# Nanobody design against a hookworm cystatin domain-containing protein

A glutamate one residue from the end of the target chain stands out at this site: four consecutive CDR3 residues of the starting nanobody touch it. The target is a cystatin domain-containing protein from Ancylostoma ceylanicum.

Target: MKTLVVILALCGLAYATNCPNLSEITKEDIDNVNTVALVTVSHAKGNVYKLNYAKYFDVTKTPPPTEYEHSRTLTIECGNKLEDFDYILGCKTETIDCKFARRYDKLTPEEKKLLKIEQ

Starting nanobody: QVQLVESGGGSVQAGGSLRLSCAASGSTYSIKSMAWFRQAPGKGREGVAVIFASPKYADAVKGRFTISQDNAKNTLYLQMNSLKPEDTAMYYCAADTKIRDYSVLLKAEIRDYWGQGTQVTVSS

Backbone model:
Amino acid sequence: MKTLVVILALCGLAYATNCPNLSEITKEDIDNVNTVALVTVSHAKGNVYKLNYAKYFDVTKTPPPTEYEHSRTLTIECGNKLEDFDYILGCKTETIDCKFARRYDKLTPEEKKLLKIEQ
Amino acid sequence: QVQLVESGGGSVQAGGSLRLSCAASGSTYSIKSMAWFRQAPGKGREGVAVIFASPKYADAVKGRFTISQDNAKNTLYLQMNSLKPEDTAMYYCAADTKIRDYSVLLKAEIRDYWGQGTQVTVSS
Repeated sequence: MKTLVVILALCGLAYATNCPNLSEITKEDIDNVNTVALVTVSHAKGNVYKLNYAKYFDVTKTPPPTEYEHSRTLTIECGNKLEDFDYILGCKTETIDCKFARRYDKLTPEEKKLLKIEQ
Repeated sequence: QVQLVESGGGSVQAGGSLRLSCAASGSTYSIKSMAWFRQAPGKGREGVAVIFASPKYADAVKGRFTISQDNAKNTLYLQMNSLKPEDTAMYYCAADTKIRDYSVLLKAEIRDYWGQGTQVTVSS
């Protein structure tokens, strides 16, 4: 099935369209991911970023991993750019299919409530 | 329950260095942040440094103190360089089990667990 192979190739290469939304996080955004994590971002080169994972949030259907520091690489395949700050990163598949990346210092009270962030 | 035990305090001349350690035990999986606080004679406890994600420091210690953590050993460290007499205080390790907004991480009132403290004395 050449058409199916092309469709599967485009869907399989959907990893290549890894483009997390930088806007305010909604309940729907959280429901559409498997992990939500606090990460420290440093720019590596071009559209490639180094992520240091600090914490996972227990806000999705999937239980979070045991917390400990680890590093991953994120390649953003749209014009969106991350800054060298801390972000809330939501992914269906970590670093491959990420749906949102929100600066931690810009969270609204509503976002903090969704993420169980306390004062 | 979480227990915190500080060590590494002592006396040093101005310009010197000390390294503090804080060993955490008990339900350490529940800890979301660890911090160093200090209390000088006649003053309240003030936040010195915290690890939550990126390290954060009080202005008075930026560039001189470095906070670090060894999660495998559940140990928090504070490397104190270029010490000044005004750094003289009882230093406390503290822990919080909740995920917090950045604005409160150096406030003492969010901390439910405290060590007994270790004395740092810096002579001129």

That glutamate, Glu118, lies in the target's tail, while CDR1 and CDR2 meet strands bearing Leu38, Lys55 and Asp86. Numbering is sequential along each chain, not by an antibody scheme. All structures are computed, and every binding outcome comes from a predicted score for the interface, not a measurement.

## The acidic contacts, Asp86 and Glu118

The first variant combines S54T and K98Y. Binder Ser54 hydrogen-bonds to target Asp86, and Lys98 forms a salt bridge with target Glu118. Predicted binding is reduced. Thr54 keeps the hydrogen bond and Tyr98 still rests against Glu118, so the missing charge pair is a possible cause.

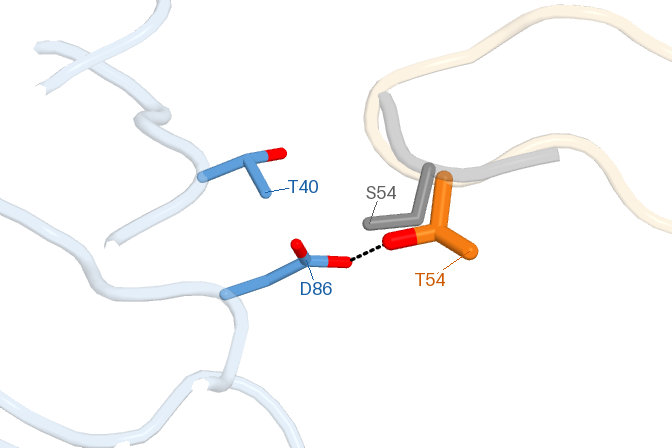
S54T beside target Thr40 and Asp86, with the old side chain gray, the new one orange and target residues blue. The close-ups each come from a single predicted structure, whose polar contacts are dashed; the discussion ignores those that don't recur across predictions.

S54D, Y102I and S103D replace both hydrogen-bond partners of target Asp86 and a serine that grazes target Gln119. Predicted binding is essentially unchanged, and the starting design stays. Asp54 puts a like charge near Asp86, and Ile102 hardly reaches target Tyr104. New contacts, including a bond from binder Asp101 to Tyr104, may compensate.

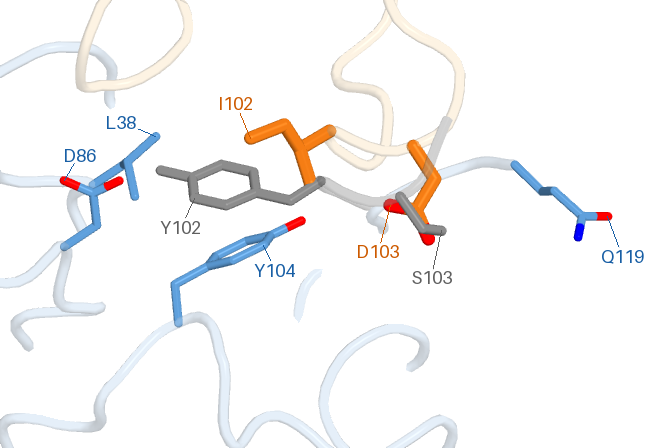
Y102I and S103D with target Leu38, Asp86, Tyr104 and Gln119.

## The strand from Lys55 to Phe57

S54Q changes the serine facing Asp86, and I99F a residue that lies against target Phe57 and bonds backbone to backbone with Glu118. The variant is about level by the score and is not kept. Gln54 retains its bond and Phe99 adds target Lys55 and Ile117, but binder Phe52 loses its backbone bond to Lys55, perhaps offsetting the extra packing.

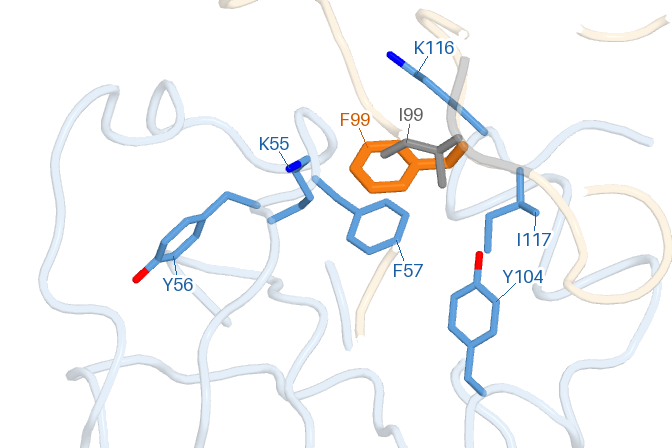
I99F among target Lys55, Phe57 and Ile117.

I99L alters the same Phe57 contact, alongside K107E and R111Y at positions with no lasting target contact. Together they are predicted to diminish binding. Leu99 keeps the old contacts and adds Lys55, while the other two remain off the target, so the contacts do not explain the result.

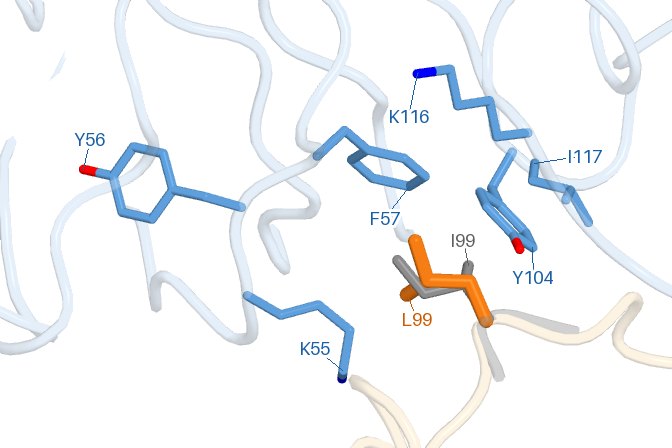
I99L near target Lys55, Tyr56 and Phe57.

K32W replaces a lysine whose backbone bonds to target Lys55, and S54Q again replaces the partner of Asp86. The pair is inferior by the score. Trp32 lies against target Lys55 and Tyr56, but both substituted positions lose their hydrogen bonds and binder Phe52 leaves Lys55. The bulky indole may disturb the fit along this strand.

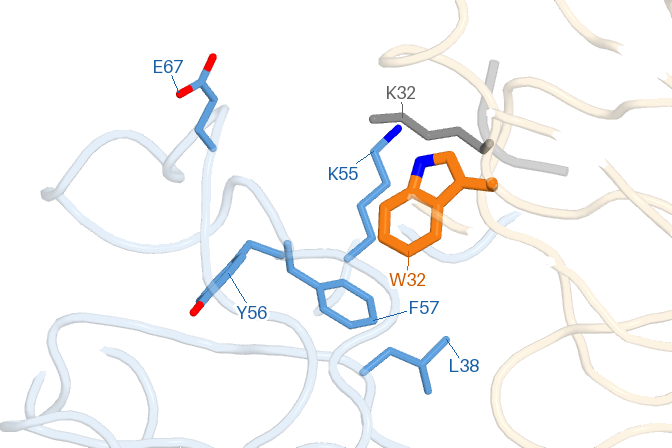
K32W with target Leu38, Lys55, Tyr56 and Phe57.

## CDR3 and the target's tail

I99L, R100K and Y102F come together. Binder Ile99 touches Phe57; Arg100 contacts target Tyr104, Glu118 and the Gln119 backbone; Tyr102 spans Asp86 and Tyr104. Predicted binding falls. Lys100 takes over the Glu118 salt bridge from binder Lys98, and the hydrogen bonds to Gln119 from position 100 and to Asp86 from position 102 vanish. No single substitution can be blamed.

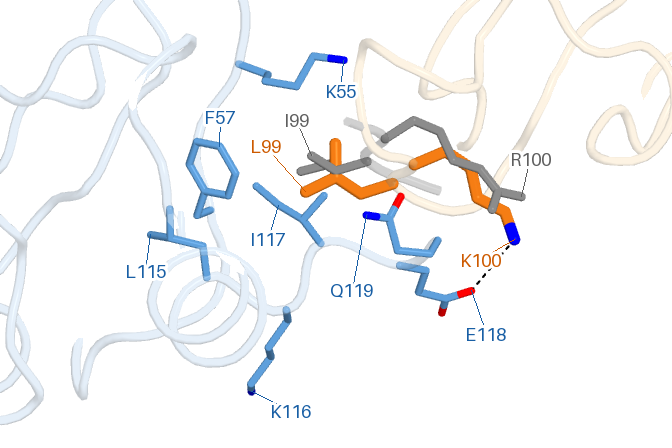
I99L and R100K beside target Phe57, Ile117, Glu118 and Gln119.

S54T and I99V alter the Asp86 and Phe57 contacts, while D101Q replaces an aspartate that pairs with target Lys112 and bonds to the Glu118 backbone. Predicted binding is greatly reduced, and no reliable bound arrangement emerges. Neutral glutamine cannot form the salt bridge, which may be the main loss.

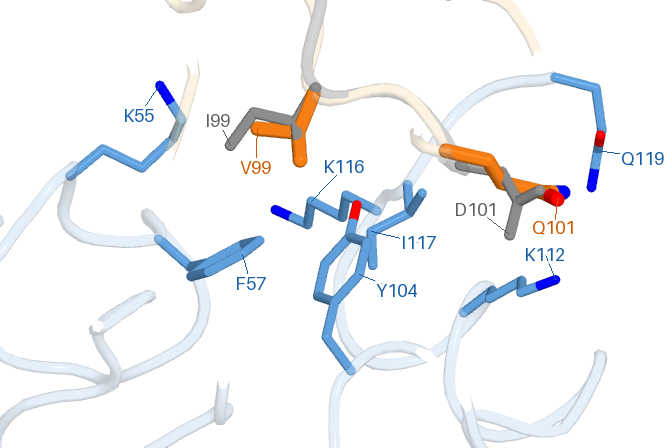
I99V and D101Q with target Phe57, Tyr104 and Lys112.

F52Y adds a hydroxyl to a ring set among target Leu38, Lys55 and Tyr104, and D101G removes the side chain paired with Lys112. This variant is far inferior by the score. Tyr52 keeps its packing partners, whereas Gly101 loses both the salt bridge and the backbone bond, pointing to position 101 as the likelier cause.

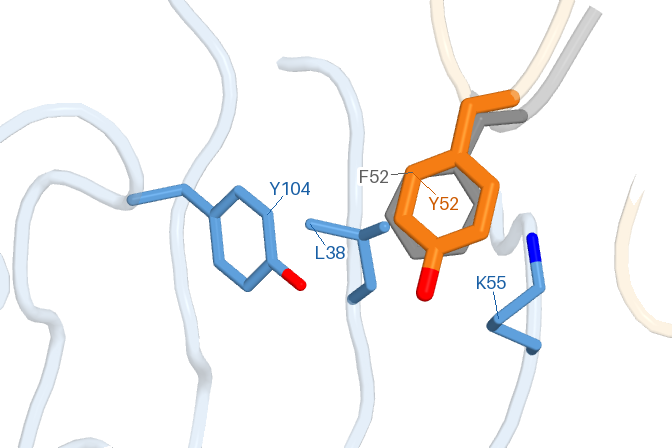
F52Y among target Leu38, Lys55 and Tyr104.

S54A removes the hydroxyl facing Asp86, and R100E reverses a charge lying against Glu118. They are predicted to diminish binding sharply, leaving the nanobody's placement uncertain. Repulsion between the new glutamate and Glu118 is a plausible reason.

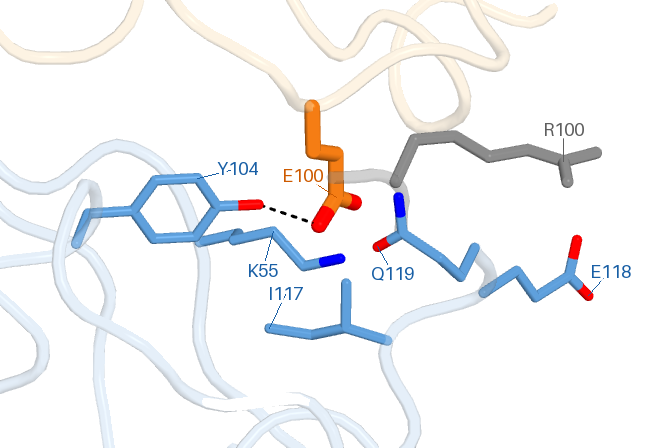
R100E near target Tyr104, Glu118 and Gln119.

F52V, I99R and D101Y change the residues contacting target Leu38, Phe57 and Lys112, respectively. Predicted binding drops steeply, with no dependable pose to inspect. Lost aromatic packing, a new positive charge near target lysines and the absent carboxylate could all contribute.

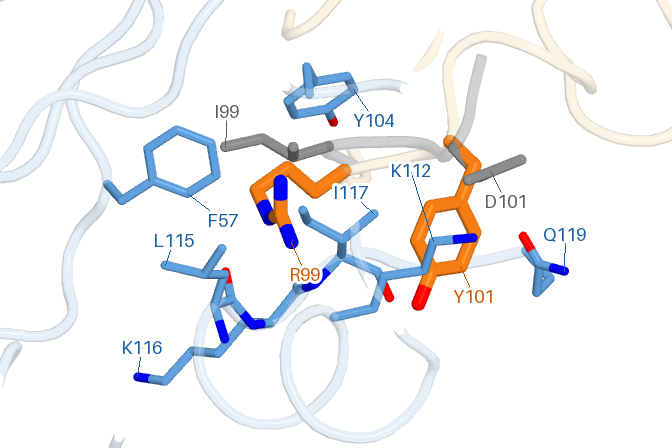
D101Y and I99R, laid onto the earlier design's pose, with target Phe57, Tyr104 and Lys112.

S103A and I110F lie at the periphery, where Ser103 brushes target Gln119 and Ile110 has no consistent partner. Predicted binding is reduced. Phe110 reaches Gln119, but Glu118 loses its salt bridge with binder Lys98 and its packing with Arg100, suggesting a looser hold on the tail.

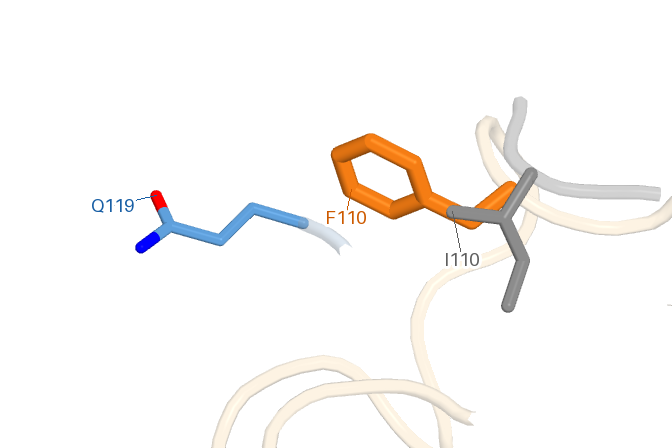
I110F beside target Gln119.

D101Y and Y102F remove the charge paired with Lys112 and the hydroxyl bonded to Asp86. The result is much inferior by the score, and the complex cannot be modelled with confidence. An earlier variant with Y102F keeps a defined pose, so suspicion falls on D101Y.

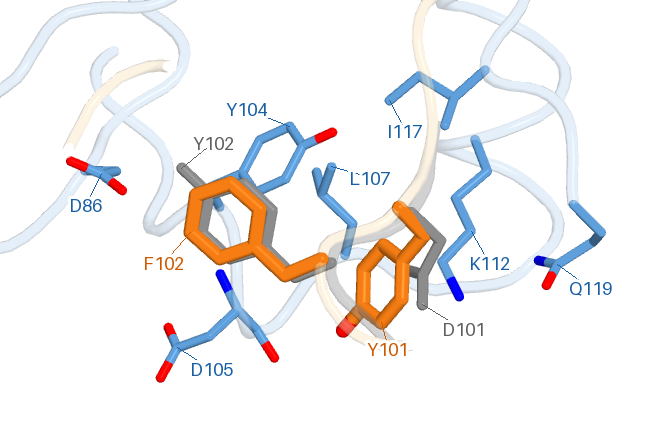
D101Y and Y102F with target Asp86, Tyr104 and Lys112.

R100Y replaces the arginine across Glu118 and Gln119, while Y102F again gives up the bond to Asp86. Predicted binding is improved, and this variant replaces the start as the best design so far. Tyr100 lies against Glu118, and both Asp101 and the Phe102 backbone bond to target Tyr104. A better fit there may outweigh the loss of Lys98's salt bridge, though neither substitution is tested alone.

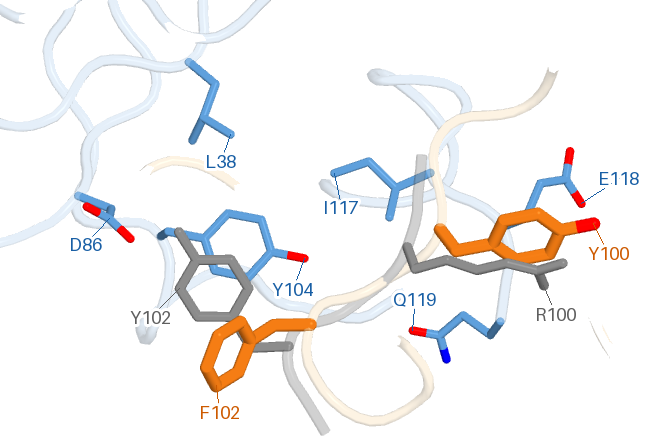
R100Y and Y102F with target Asp86, Tyr104, Glu118 and Gln119.

## The patch formed by Leu38 and Tyr104

With Tyr100 and Phe102 carried forward, S33A changes a light contact with target Lys55, and F52M replaces the ring on Leu38 and Tyr104. Predicted binding is greatly reduced. Ala33 still grazes Lys55, while Met52 touches Leu38 and Lys55 but not Tyr104. A flexible chain seems a poor replacement for the flat ring.

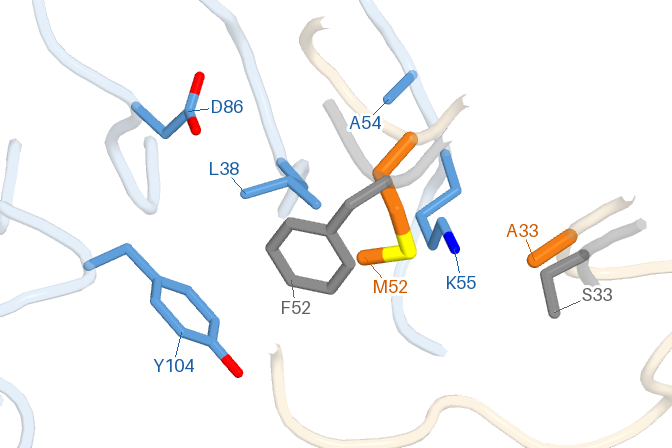
F52M and S33A near target Leu38, Lys55 and Tyr104.

F52G, A53V and S54G rewrite the CDR2 segment covering target Leu38, Thr40, Asp86 and Tyr104. The variant falls far below the best design so far by the score and has no trustworthy pose. The glycines probably remove packing and loosen the loop.

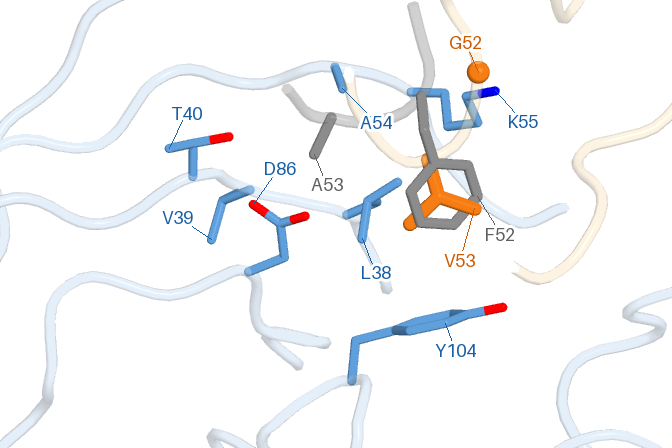
A53V and F52G, laid onto the earlier design's pose, with target Leu38, Thr40, Asp86 and Tyr104.

F52V and F102S shrink two rings that rest on target Tyr104. They are predicted to diminish binding severely. Val52 contacts only Lys55, Ser102 scarcely meets Tyr104, and binder Asp101 loses its bond to that tyrosine. The hydrophobic patch is probably left poorly covered.

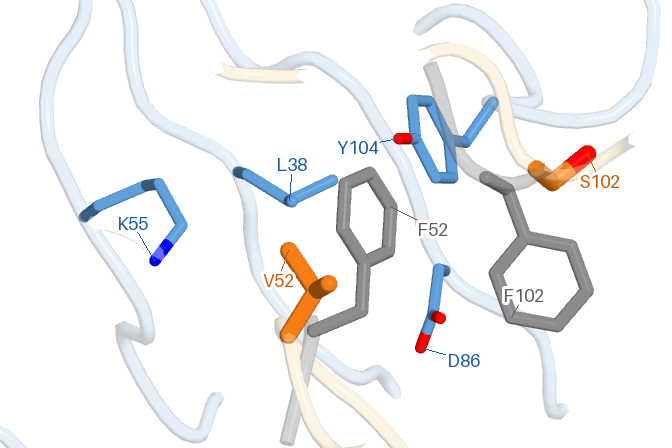
F52V and F102S with target Leu38, Lys55, Asp86 and Tyr104.

## CDR1 and the middle of CDR3

Y29T and S33T change residues that skim target Thr66 and Lys55, and F102V trims a ring on Tyr104. The combination is predicted to boost binding and becomes the best design so far. Thr29 settles against Thr66, Thr33 hydrogen-bonds to Lys55, and Val102 keeps both packing and the backbone bond with Tyr104. Binder Lys32 gains a bond to target Tyr56, and framework Lys73 to target Ala54 and Tyr68, although Ser54 releases Asp86. The broader contact around CDR1 may explain the gain.

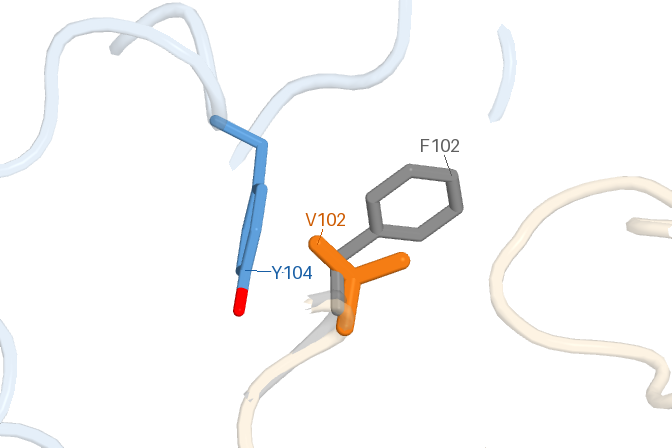
F102V beside target Tyr104.

On that design, I99L alters the contact with Lys55 and Phe57, and D101N neutralizes the aspartate linking Tyr104, Lys112 and the tail. Predicted binding is drastically reduced, and no convincing complex forms in the model. Leu99 allows a defined pose in earlier variants, and asparagine is close to aspartate in shape, so the lost charge is the likely cause.

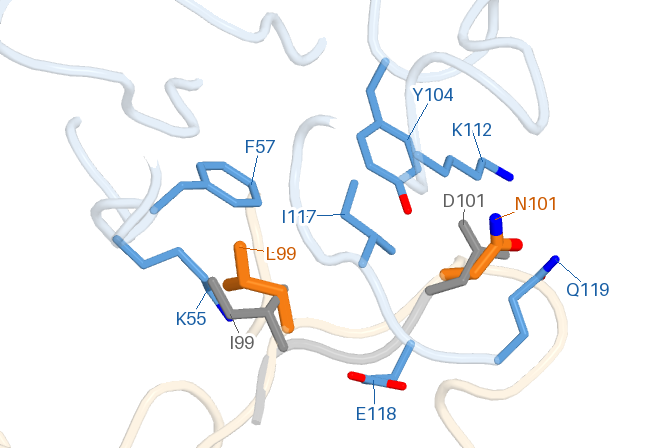
D101N and I99L, laid onto the earlier design's pose, with target Phe57, Tyr104, Lys112 and Glu118.

## The whole interface

The overall best design carries Y29T, S33T, R100Y and Y102V relative to the start. It is far superior by the score, and its interface is predicted with confidence.

Final nanobody: QVQLVESGGGSVQAGGSLRLSCAASGSTTSIKTMAWFRQAPGKGREGVAVIFASPKYADAVKGRFTISQDNAKNTLYLQMNSLKPEDTAMYYCAADTKIYDVSVLLKAEIRDYWGQGTQVTVSS

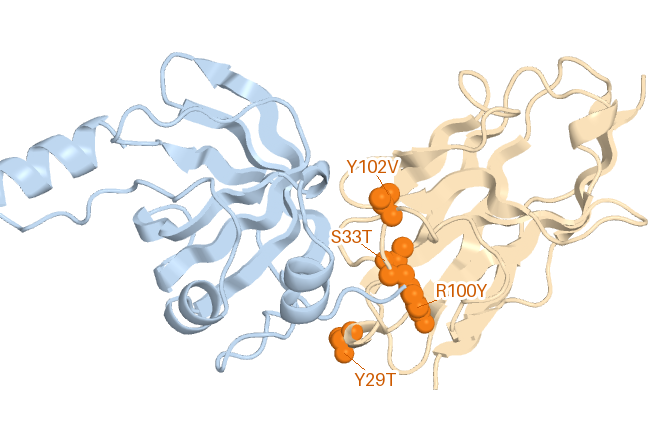
The final complex, with the target pale blue, the binder pale orange and side chains that differ from the start as orange spheres.

The predictions favor two binder anchors: Asp101, whose carboxylate pairs with target Lys112, and Phe52, whose ring covers target Leu38 and Tyr104. Every variant replacing either has much lower predicted binding, although each also carries other substitutions.

Around them, the favored binder keeps Ile99 on target Phe57, puts tyrosine at 100 against Glu118, and holds the Glu118 backbone through positions 99 and 101. Position 102 suits a hydrophobic side chain on Tyr104, and valine is enough. Small polar threonines at 29 and 33 accompany closer CDR1 contact, while hydrogen bonds to target Asp86 appear dispensable.

The predictions argue against neutralizing position 101, removing the ring at 52, placing an acid at 100 or adding bulk at 32. Extra packing elsewhere does not reliably improve predicted binding.